User: A tryptophan sits on a loop at the edge of this site on a putative Bacteroidota ATPase. What surrounds it?

Target: MLPVIKDNFYVITGGPGMGKTTLLTELEFLNYTCVEESGRKIIIDELKRGGKALPWEDQALFARAMFAYAVNDFKAHEASITPVFFDRGIPDVIGYLRLCGLPVPDGMLRAAKVLRYNKKVFVTPPWAEIYRNDTERKQPFGEAVATCEVMKTVYADLGYLLVELPKCPASERANFIIGQMG

Starting minibinder: QAEELLKQMLSNPPALRFYLSQFDDDYGEYMSSGDGSSSDLSEEEYRAKSNRYILSLAKEIIKEVLSQ

Computed backbone of the complex, before any changes:
């Protein structure tokens, strides 16, 4: 199967609490299309239907639900010719499974190879100053760093070029991204 | 029913916390912020802060689940 390459699709990934949400809000303010990460939506929908695809019930099923949303989000925007920013992408689901210590289904790996975003993947790097945690304690910052490293490894292994965002306010980060497009 | 949904969401706090600590930007910001420096928190105080976020999130989600 030949890959579907959407050069107008840009993924933003990294660990949590490194400014990604504020950046996406800034991009929306500038009238760019942004696609939200699906985790909370999945939790709400599964609770409504009494399903088991919940992070406290079955991490593998939860990951499969995230994968389905990510594939659906990709396909739902496939006709677009304008930039679309994704708050995490299909490879982030692979990263989640690796962080859980769970096997990655072959179908997810195949989809990650076939459904392709722009080769430039933007990464919110670890930024101790905005995290405000004691580095001697390390628990929350260390977990965010570990997530960031796993996500970077997954994207790099799939042939993407990682572009780390500058450690600056969201408006400057957005301008940096805009300068990288094209 | 709200009470049953809350019991379900709180049935495995370590697993929920694990997902939030990896994927939820609001959780990351919450845990890194506050009046006191988080560097002064014991393991139990840190977990209590995390549990406060989880309870607040569960209430928001349950409200959405039960809405029309």
């Amino acid at each position: 199967m030949l890959p579907v390459i959407k050069d107008n699709f840009y993924v933003i990934t990294g660990g949590p609490g490194m400014g990604k949400t504020t950046l996406l809000t800034e991009l929306e303010f500038l009238n760019y299309t942004c696609v939200e990460e699906s985790g909370r939506k999945i939790i709400i929908d599964e609770l409504k239907r009494g399903g088991k695809a919940l992070p406290w019930e079955d991490q593998a099923l939860f990951a499969r639900a995230m994968f389905a949303y990510a594939v659906n989000d990709f396909k739902a925007h496939e006709a677009s010719i304008t930039p679309v920013f994704f708050d995490r992408g299909i490879p982030d689901v692979i990263g989640y499974l690796r962080l859980c210590g769970l096997p990655v289904p072959d179908g997810m790996l195949r989809a990650a190879k076939v459904l392709r975003y722009n080769k430039k993947v933007f990464v919110t790097p670890p930024w101790a100053e905005i995290y405000r945690n004691d580095t001697e304690r390390k628990q929350p910052f260390g977990e965010a760093v570990a997530t960031c490293e796993v996500m970077k490894t997954v994207y790099a292994d799939l042939g993407y070029l990682l572009v780390e965002l500058p450690k600056c306010p969201a408006s400057e980060r957005a301008n940096f991204i805009i300068g990288q497009m094209g | 029913q709200a009470e049953e949904l809350l019991k379900q969401m709180l049935s495995n706090p370590p697993a929920l916390r694990f997902y939030l600590s990896q994927f939820d930007d609001d959780y990351g910001e919450y845990m890194s912020s506050g009046d006191g420096s988080s560097s002064d928190l014991s393991e139990e105080e840190y977990r209590a802060k995390s549990n406060r976020y989880i309870l607040s999130l569960a209430k928001e989600i349950i409200k959405e689940v039960l809405s029309q």

Model: Besides Trp56, the target offers nonpolar side chains such as Ile44, Leu47, Tyr96 and Leu99, and charged ones such as Lys20 and Arg40. All structures and binding changes here are computed, not measured. Each mutant is compared with the reference, the best design so far.

User: What does tyrosine in place of the binder's Ser11 do?

Model: Ser11, in the first helix, only grazes the target's Trp56. The modelled interface deteriorates sharply. Tyrosine finds no steady partner, and binder Met9 loses target Leu47, so the ring may displace the helix.

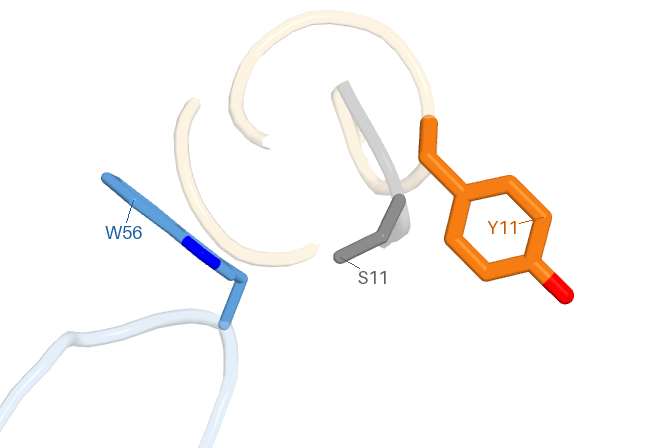
Tyrosine in place of Ser11 near Trp56, with the old side chain gray, the new one orange and target residues blue. In every panel, a dashed line is a polar contact in that particular model; some don't hold up in repeat predictions, and the text doesn't count them.

User: And asparagine in place of Gln22, with aspartate in place of Glu29?

Model: Gln22 lies against the target's Leu99 and Thr147, its backbone hydrogen-bonded to Arg88; Glu29 touches target Gly17. This mutant is predicted to bind far worse. No reliable pose emerges, and neither shortening can be singled out.

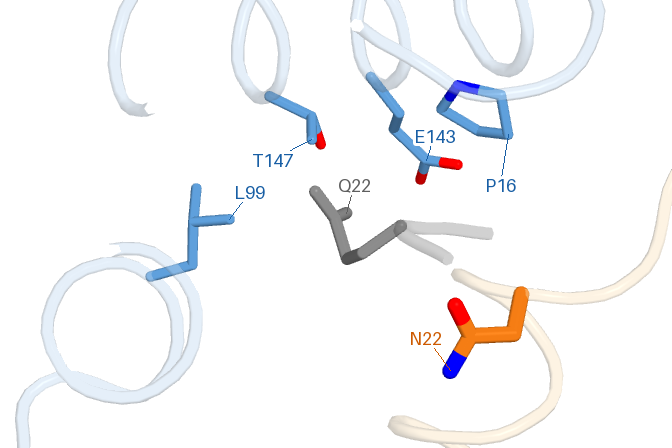
Asparagine in place of Gln22, overlaid on the earlier pose near target Leu99 and Thr147.

User: What about alanine in place of Gln8 and methionine in place of Glu29?

Model: Gln8's backbone hydrogen-bonds to target Trp56, while Glu29 rests on Gly17. Predicted affinity is essentially unchanged. Both contacts survive, suggesting neither needs the original side chain. Binder Asp40 gains a salt bridge to target Arg137, while binder Asp25 loses its bridge to Lys20.

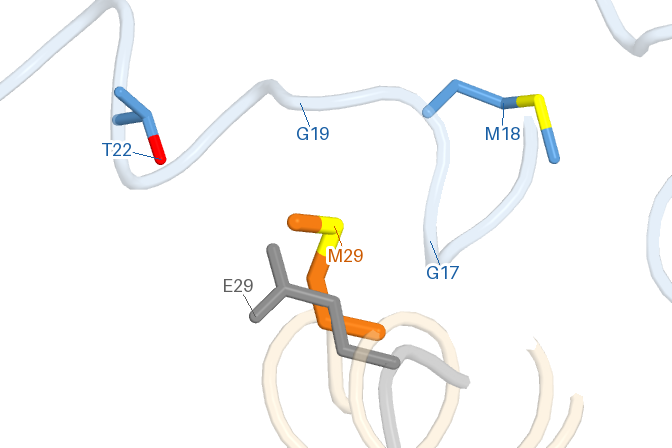
Methionine in place of Glu29, beside target Gly17.

User: Glutamate in place of Met31?

Model: Met31, in the third helix, has no steady target contact. The mutation is expected to reduce affinity greatly, leaving no dependable pose. Contacts don't explain this; perhaps methionine supports the binder's own fold.

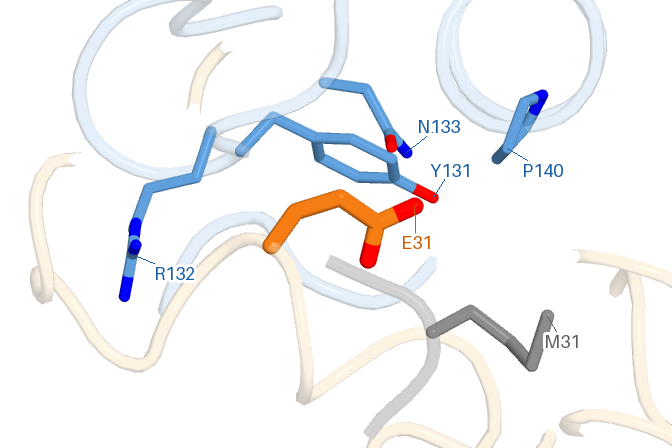
Glutamate in place of Met31, overlaid on the earlier pose near target Tyr131 and Pro140.

User: How about isoleucine in place of Met9 and alanine in place of Gln22?

Model: Met9 packs against the target's Leu47 and Trp56; Gln22 meets Arg88, Leu99 and Thr147. The modelled interface improves, and this mutant becomes the reference. Ile9 keeps both partners, while Ala22 makes only a backbone hydrogen bond to Thr147, and binder Asp25 loses contacts with Gly17 and Thr21. A stiffer side chain at 9 or helix-favoring alanine might help, but their effects cannot be separated.

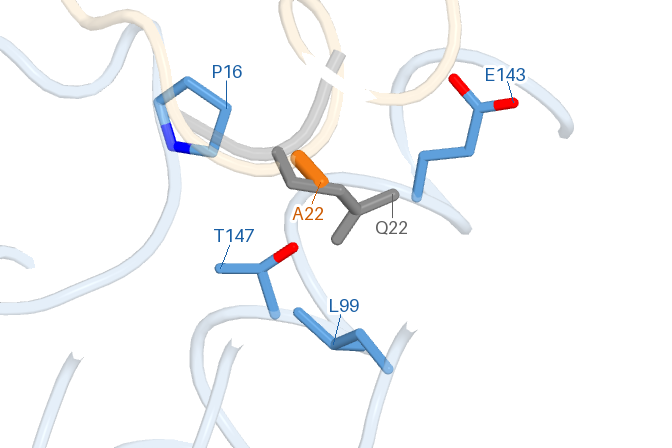
Alanine in place of Gln22, near target Leu99 and Thr147.

User: Isoleucine in place of Gln8, plus arginine in place of Val65?

Model: Gln8 now touches the target's Leu47 as well as Trp56, and Val65, in the fourth helix, nestles against Ile44, Leu47 and Lys48. Predicted binding is much worse, with no trustworthy pose. Arginine may suit this greasy patch beside a lysine poorly, though isoleucine could also be responsible.

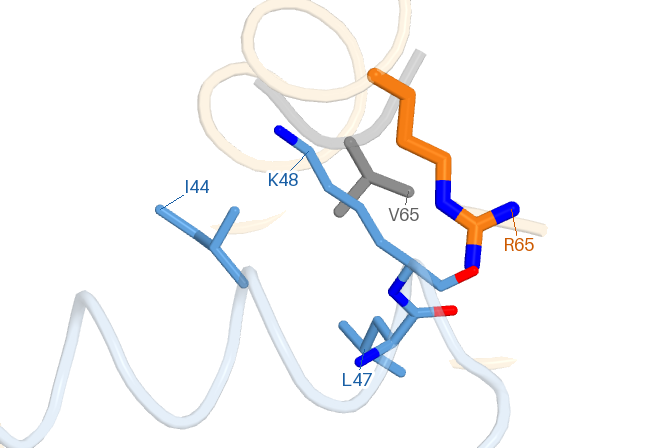
Arginine in place of Val65, overlaid on the earlier pose by target Ile44, Leu47 and Lys48.

User: Glutamate in place of Asp25?

Model: Asp25 forms a salt bridge with target Lys20, close to the like-charged Asp87. The modelled interface deteriorates. Glutamate keeps the bridge and reaches Pro16 and the backbones of Gly17 and Lys20, but binder Phe23 loses target Glu37. The extra length may nudge that neighboring ring aside.

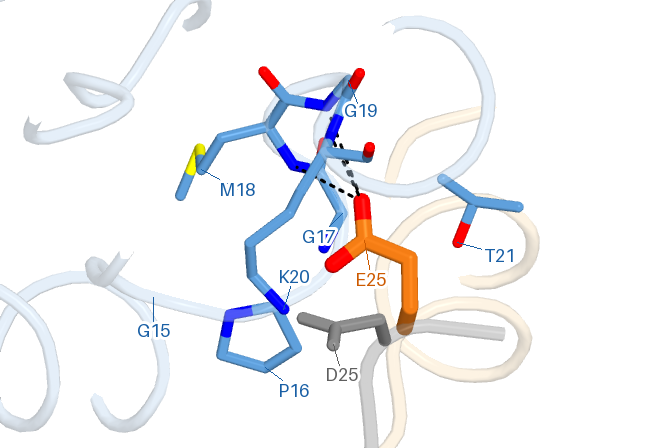
Glutamate in place of Asp25, by target Pro16, Gly17 and Lys20.

User: What happens with isoleucine in place of Phe23 and aspartate in place of Ser32?

Model: Phe23, in the second helix, sits among the target's Glu37, Met66, Arg88, Tyr96 and Met151; Ser32 skims Gly17, Ile130 and Tyr131. The pair is expected to reduce affinity severely, and the pose becomes uncertain. Isoleucine may underfill the pocket, although the added charge clouds the comparison.

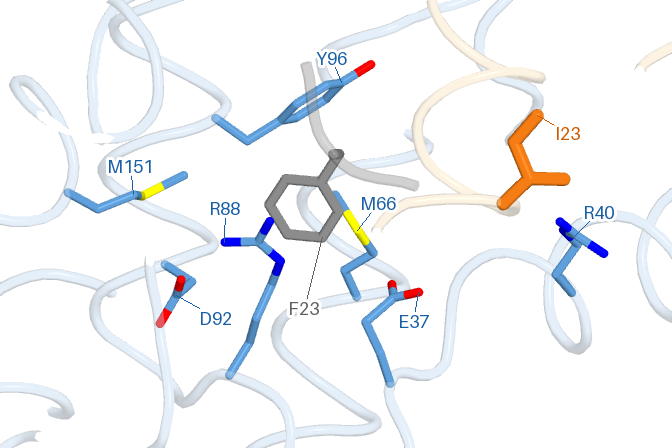
Isoleucine in place of Phe23, overlaid on the earlier pose among target Met66, Arg88, Tyr96 and Met151.

User: And aspartate in place of Phe23, alone?

Model: This removes the ring from that same pocket. The mutant is predicted to bind far worse, again without a credible pose. A small acid probably cannot replace the ring's packing, and would lie near the target's acidic Glu37 and Asp92.

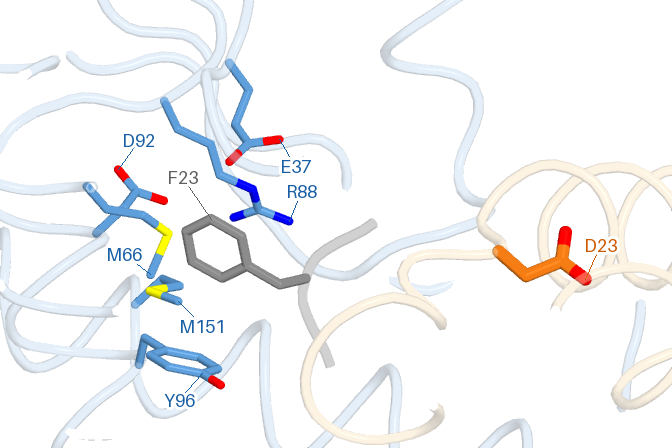
Aspartate in place of Phe23, overlaid on the earlier pose near target Glu37, Asp92 and Tyr96.

User: Leucine in place of Phe18?

Model: Phe18, also in the second helix, leans on the target's Leu99 and Cys100. The mutation is expected to enhance affinity and joins Ile9 and Ala22 in the reference. Leucine keeps both partners. Binder Asn12 gains Trp56 as Ala15 releases it, Tyr19 reaches Gly39, Ser21 loses Glu143, and Ala22's backbone bond moves from Thr147 to Arg88. The smaller side chain may let the helix settle differently.

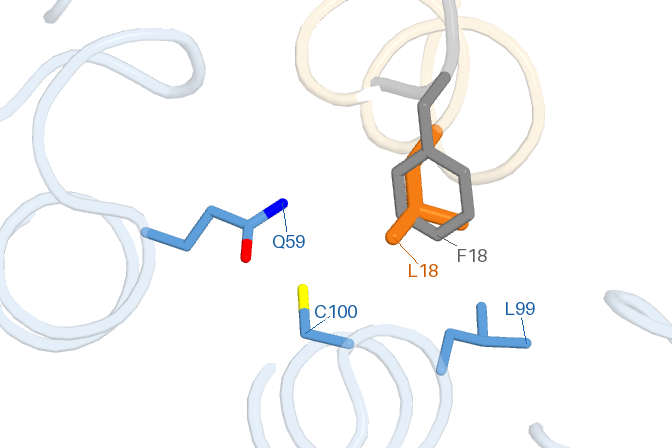
Leucine in place of Phe18, against target Leu99 and Cys100.

User: Aspartate in place of Glu43?

Model: Glu43, in the fourth helix, has no lasting target partner. The modelled interface holds level, so the reference stays. Aspartate just brushes target Lys138 and binder Ser38 loses Pro140; both contacts seem peripheral.

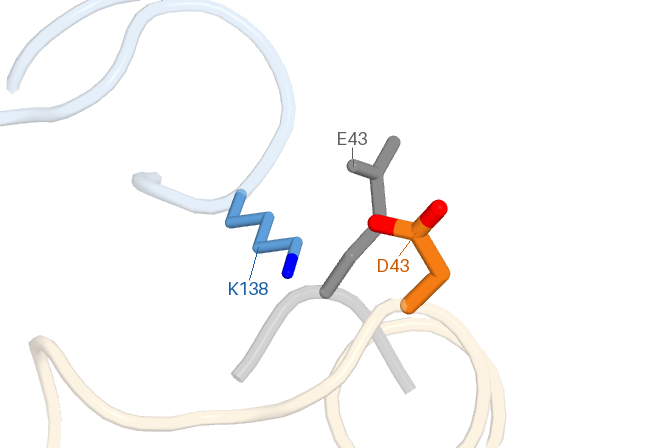
Aspartate in place of Glu43, near target Lys138.

User: Aspartate in place of Asn12, with alanine in place of Ser38?

Model: These loop residues touch the target's Trp56 and Pro140, respectively. The mutant is predicted to bind about as well. Asp12 keeps Trp56, presumably through its similar shape, Ala38 shifts to Phe141, and binder Asp25 adds a hydrogen bond to Lys20's backbone.

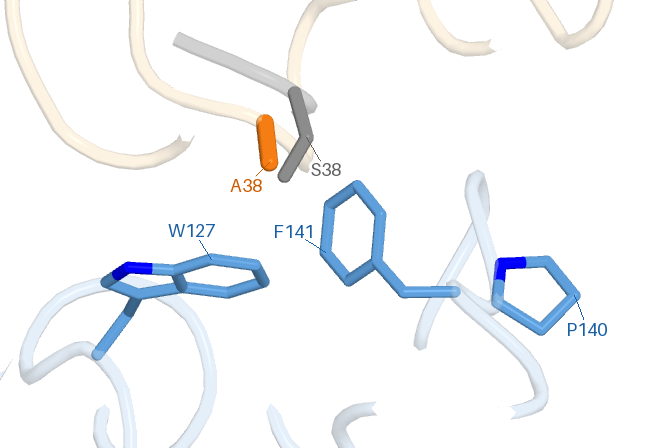
Alanine in place of Ser38, near target Pro140 and Phe141.

User: Proline in place of Ser39?

Model: Ser39, in a loop, lightly touches target Gln139. Expected affinity hardly moves. Proline makes no steady contact and Ser38 loses target Pro140, suggesting this loop contributes little.

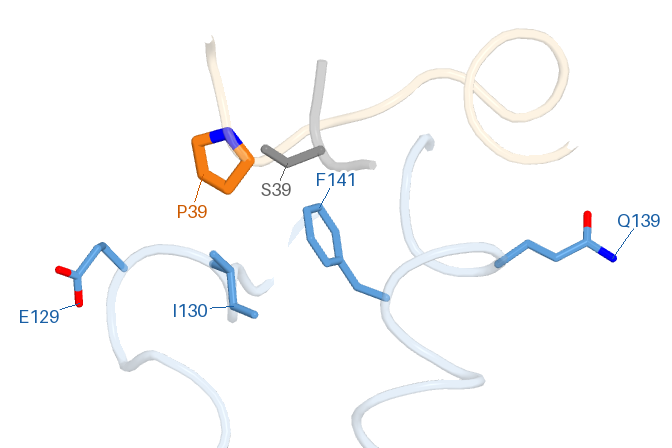
Proline in place of Ser39, near target Gln139.

User: Threonine in place of Glu64?

Model: Glu64, in the fourth helix, rests on target Ile44. The modelled interface is comparable. Threonine maintains that contact, so the charge appears dispensable; Ser38 again lets go of Pro140.

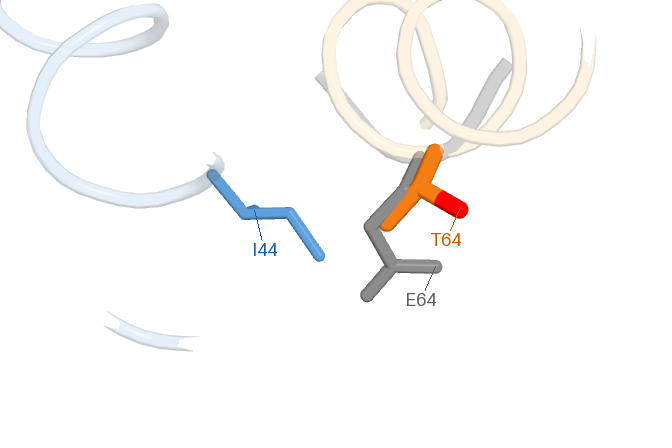
Threonine in place of Glu64, against target Ile44.

User: What about proline in place of Ser39 together with leucine in place of Arg47?

Model: Ser39 grazes target Gln139, and the binder's Arg47 has no steady partner. Predicted binding stays much the same. Proline skims Gln139 and leucine finds nothing, probably being too remote. Binder Asp25 loses a hydrogen bond to Thr21's backbone.

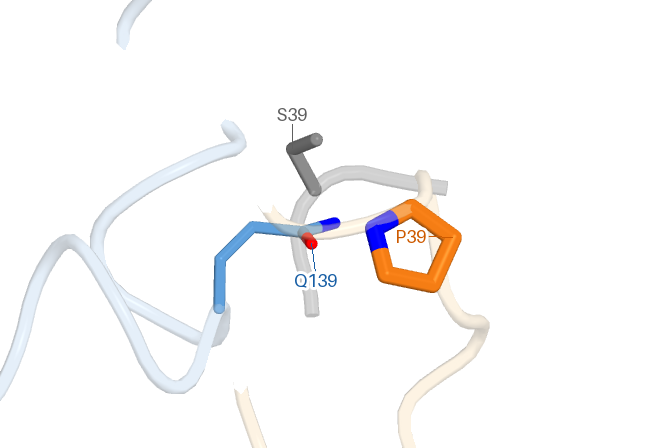
Proline in place of Ser39 near target Gln139, with the earlier binder overlaid on the new pose.

User: Phenylalanine in place of Ala22?

Model: Ala22 holds only its backbone bond to target Arg88. No clear change in affinity is expected. The ring keeps that bond and meets Gly95, Tyr96, Leu99, Thr147 and Met151, but binder Tyr19 loses Tyr96, Phe23 loses Met151, and Asp24 loses its salt bridge to Arg40. The gains seem to come at its neighbors' expense.

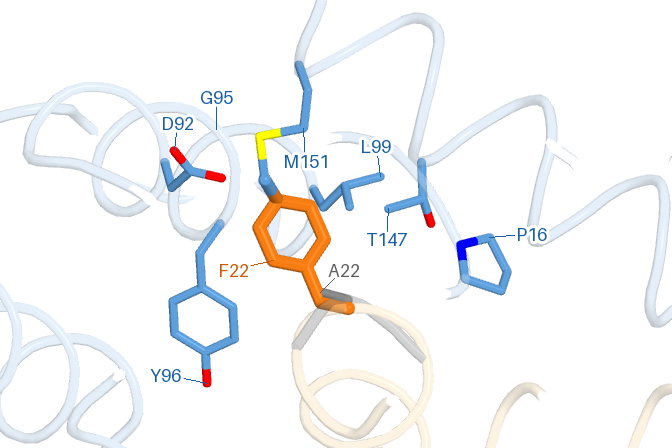
Phenylalanine in place of Ala22, among target Tyr96, Leu99, Thr147 and Met151.

User: Which design comes out ahead, and what does this target want?

Model: The best carries Ile9, Leu18 and Ala22, and is predicted, with a confident pose, to bind better than the start.

Final design: QAEELLKQILSNPPALRLYLSAFDDDYGEYMSSGDGSSSDLSEEEYRAKSNRYILSLAKEIIKEVLSQ

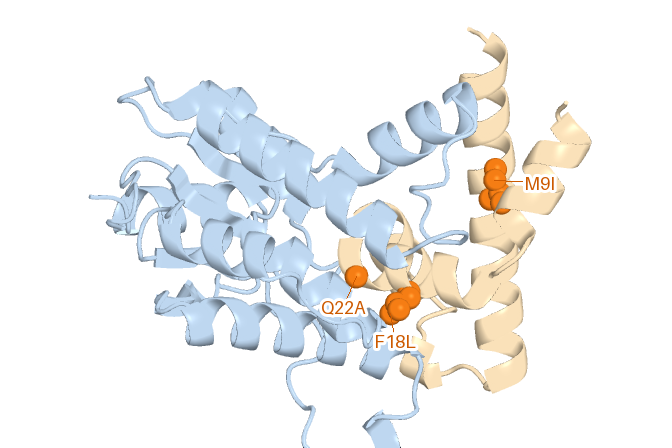
The final complex, with the target pale blue, the binder pale orange and changed side chains as orange spheres.

Model: The predictions favor keeping the binder's Phe23 in the pocket of Met66, Arg88 and Tyr96, leucine over phenylalanine at 18 against Leu99 and Cys100, and aspartate over glutamate at 25 beside Lys20. Alanine suffices at 22. Nonpolar Ile9 and Val65 cover the target's Leu47, with Ile9 also on Trp56. Binder Leu16, Tyr19, Asp24, Tyr53 and Ile61 make further modelled contacts, but remain untested.

Positions 12, 38, 39, 43, 47 and 64 tolerate the mutations tried. The predictions argue against tyrosine at 11, an acid at 23 or 31 and, less certainly because they come paired with other mutations, isoleucine at 23 and arginine at 65.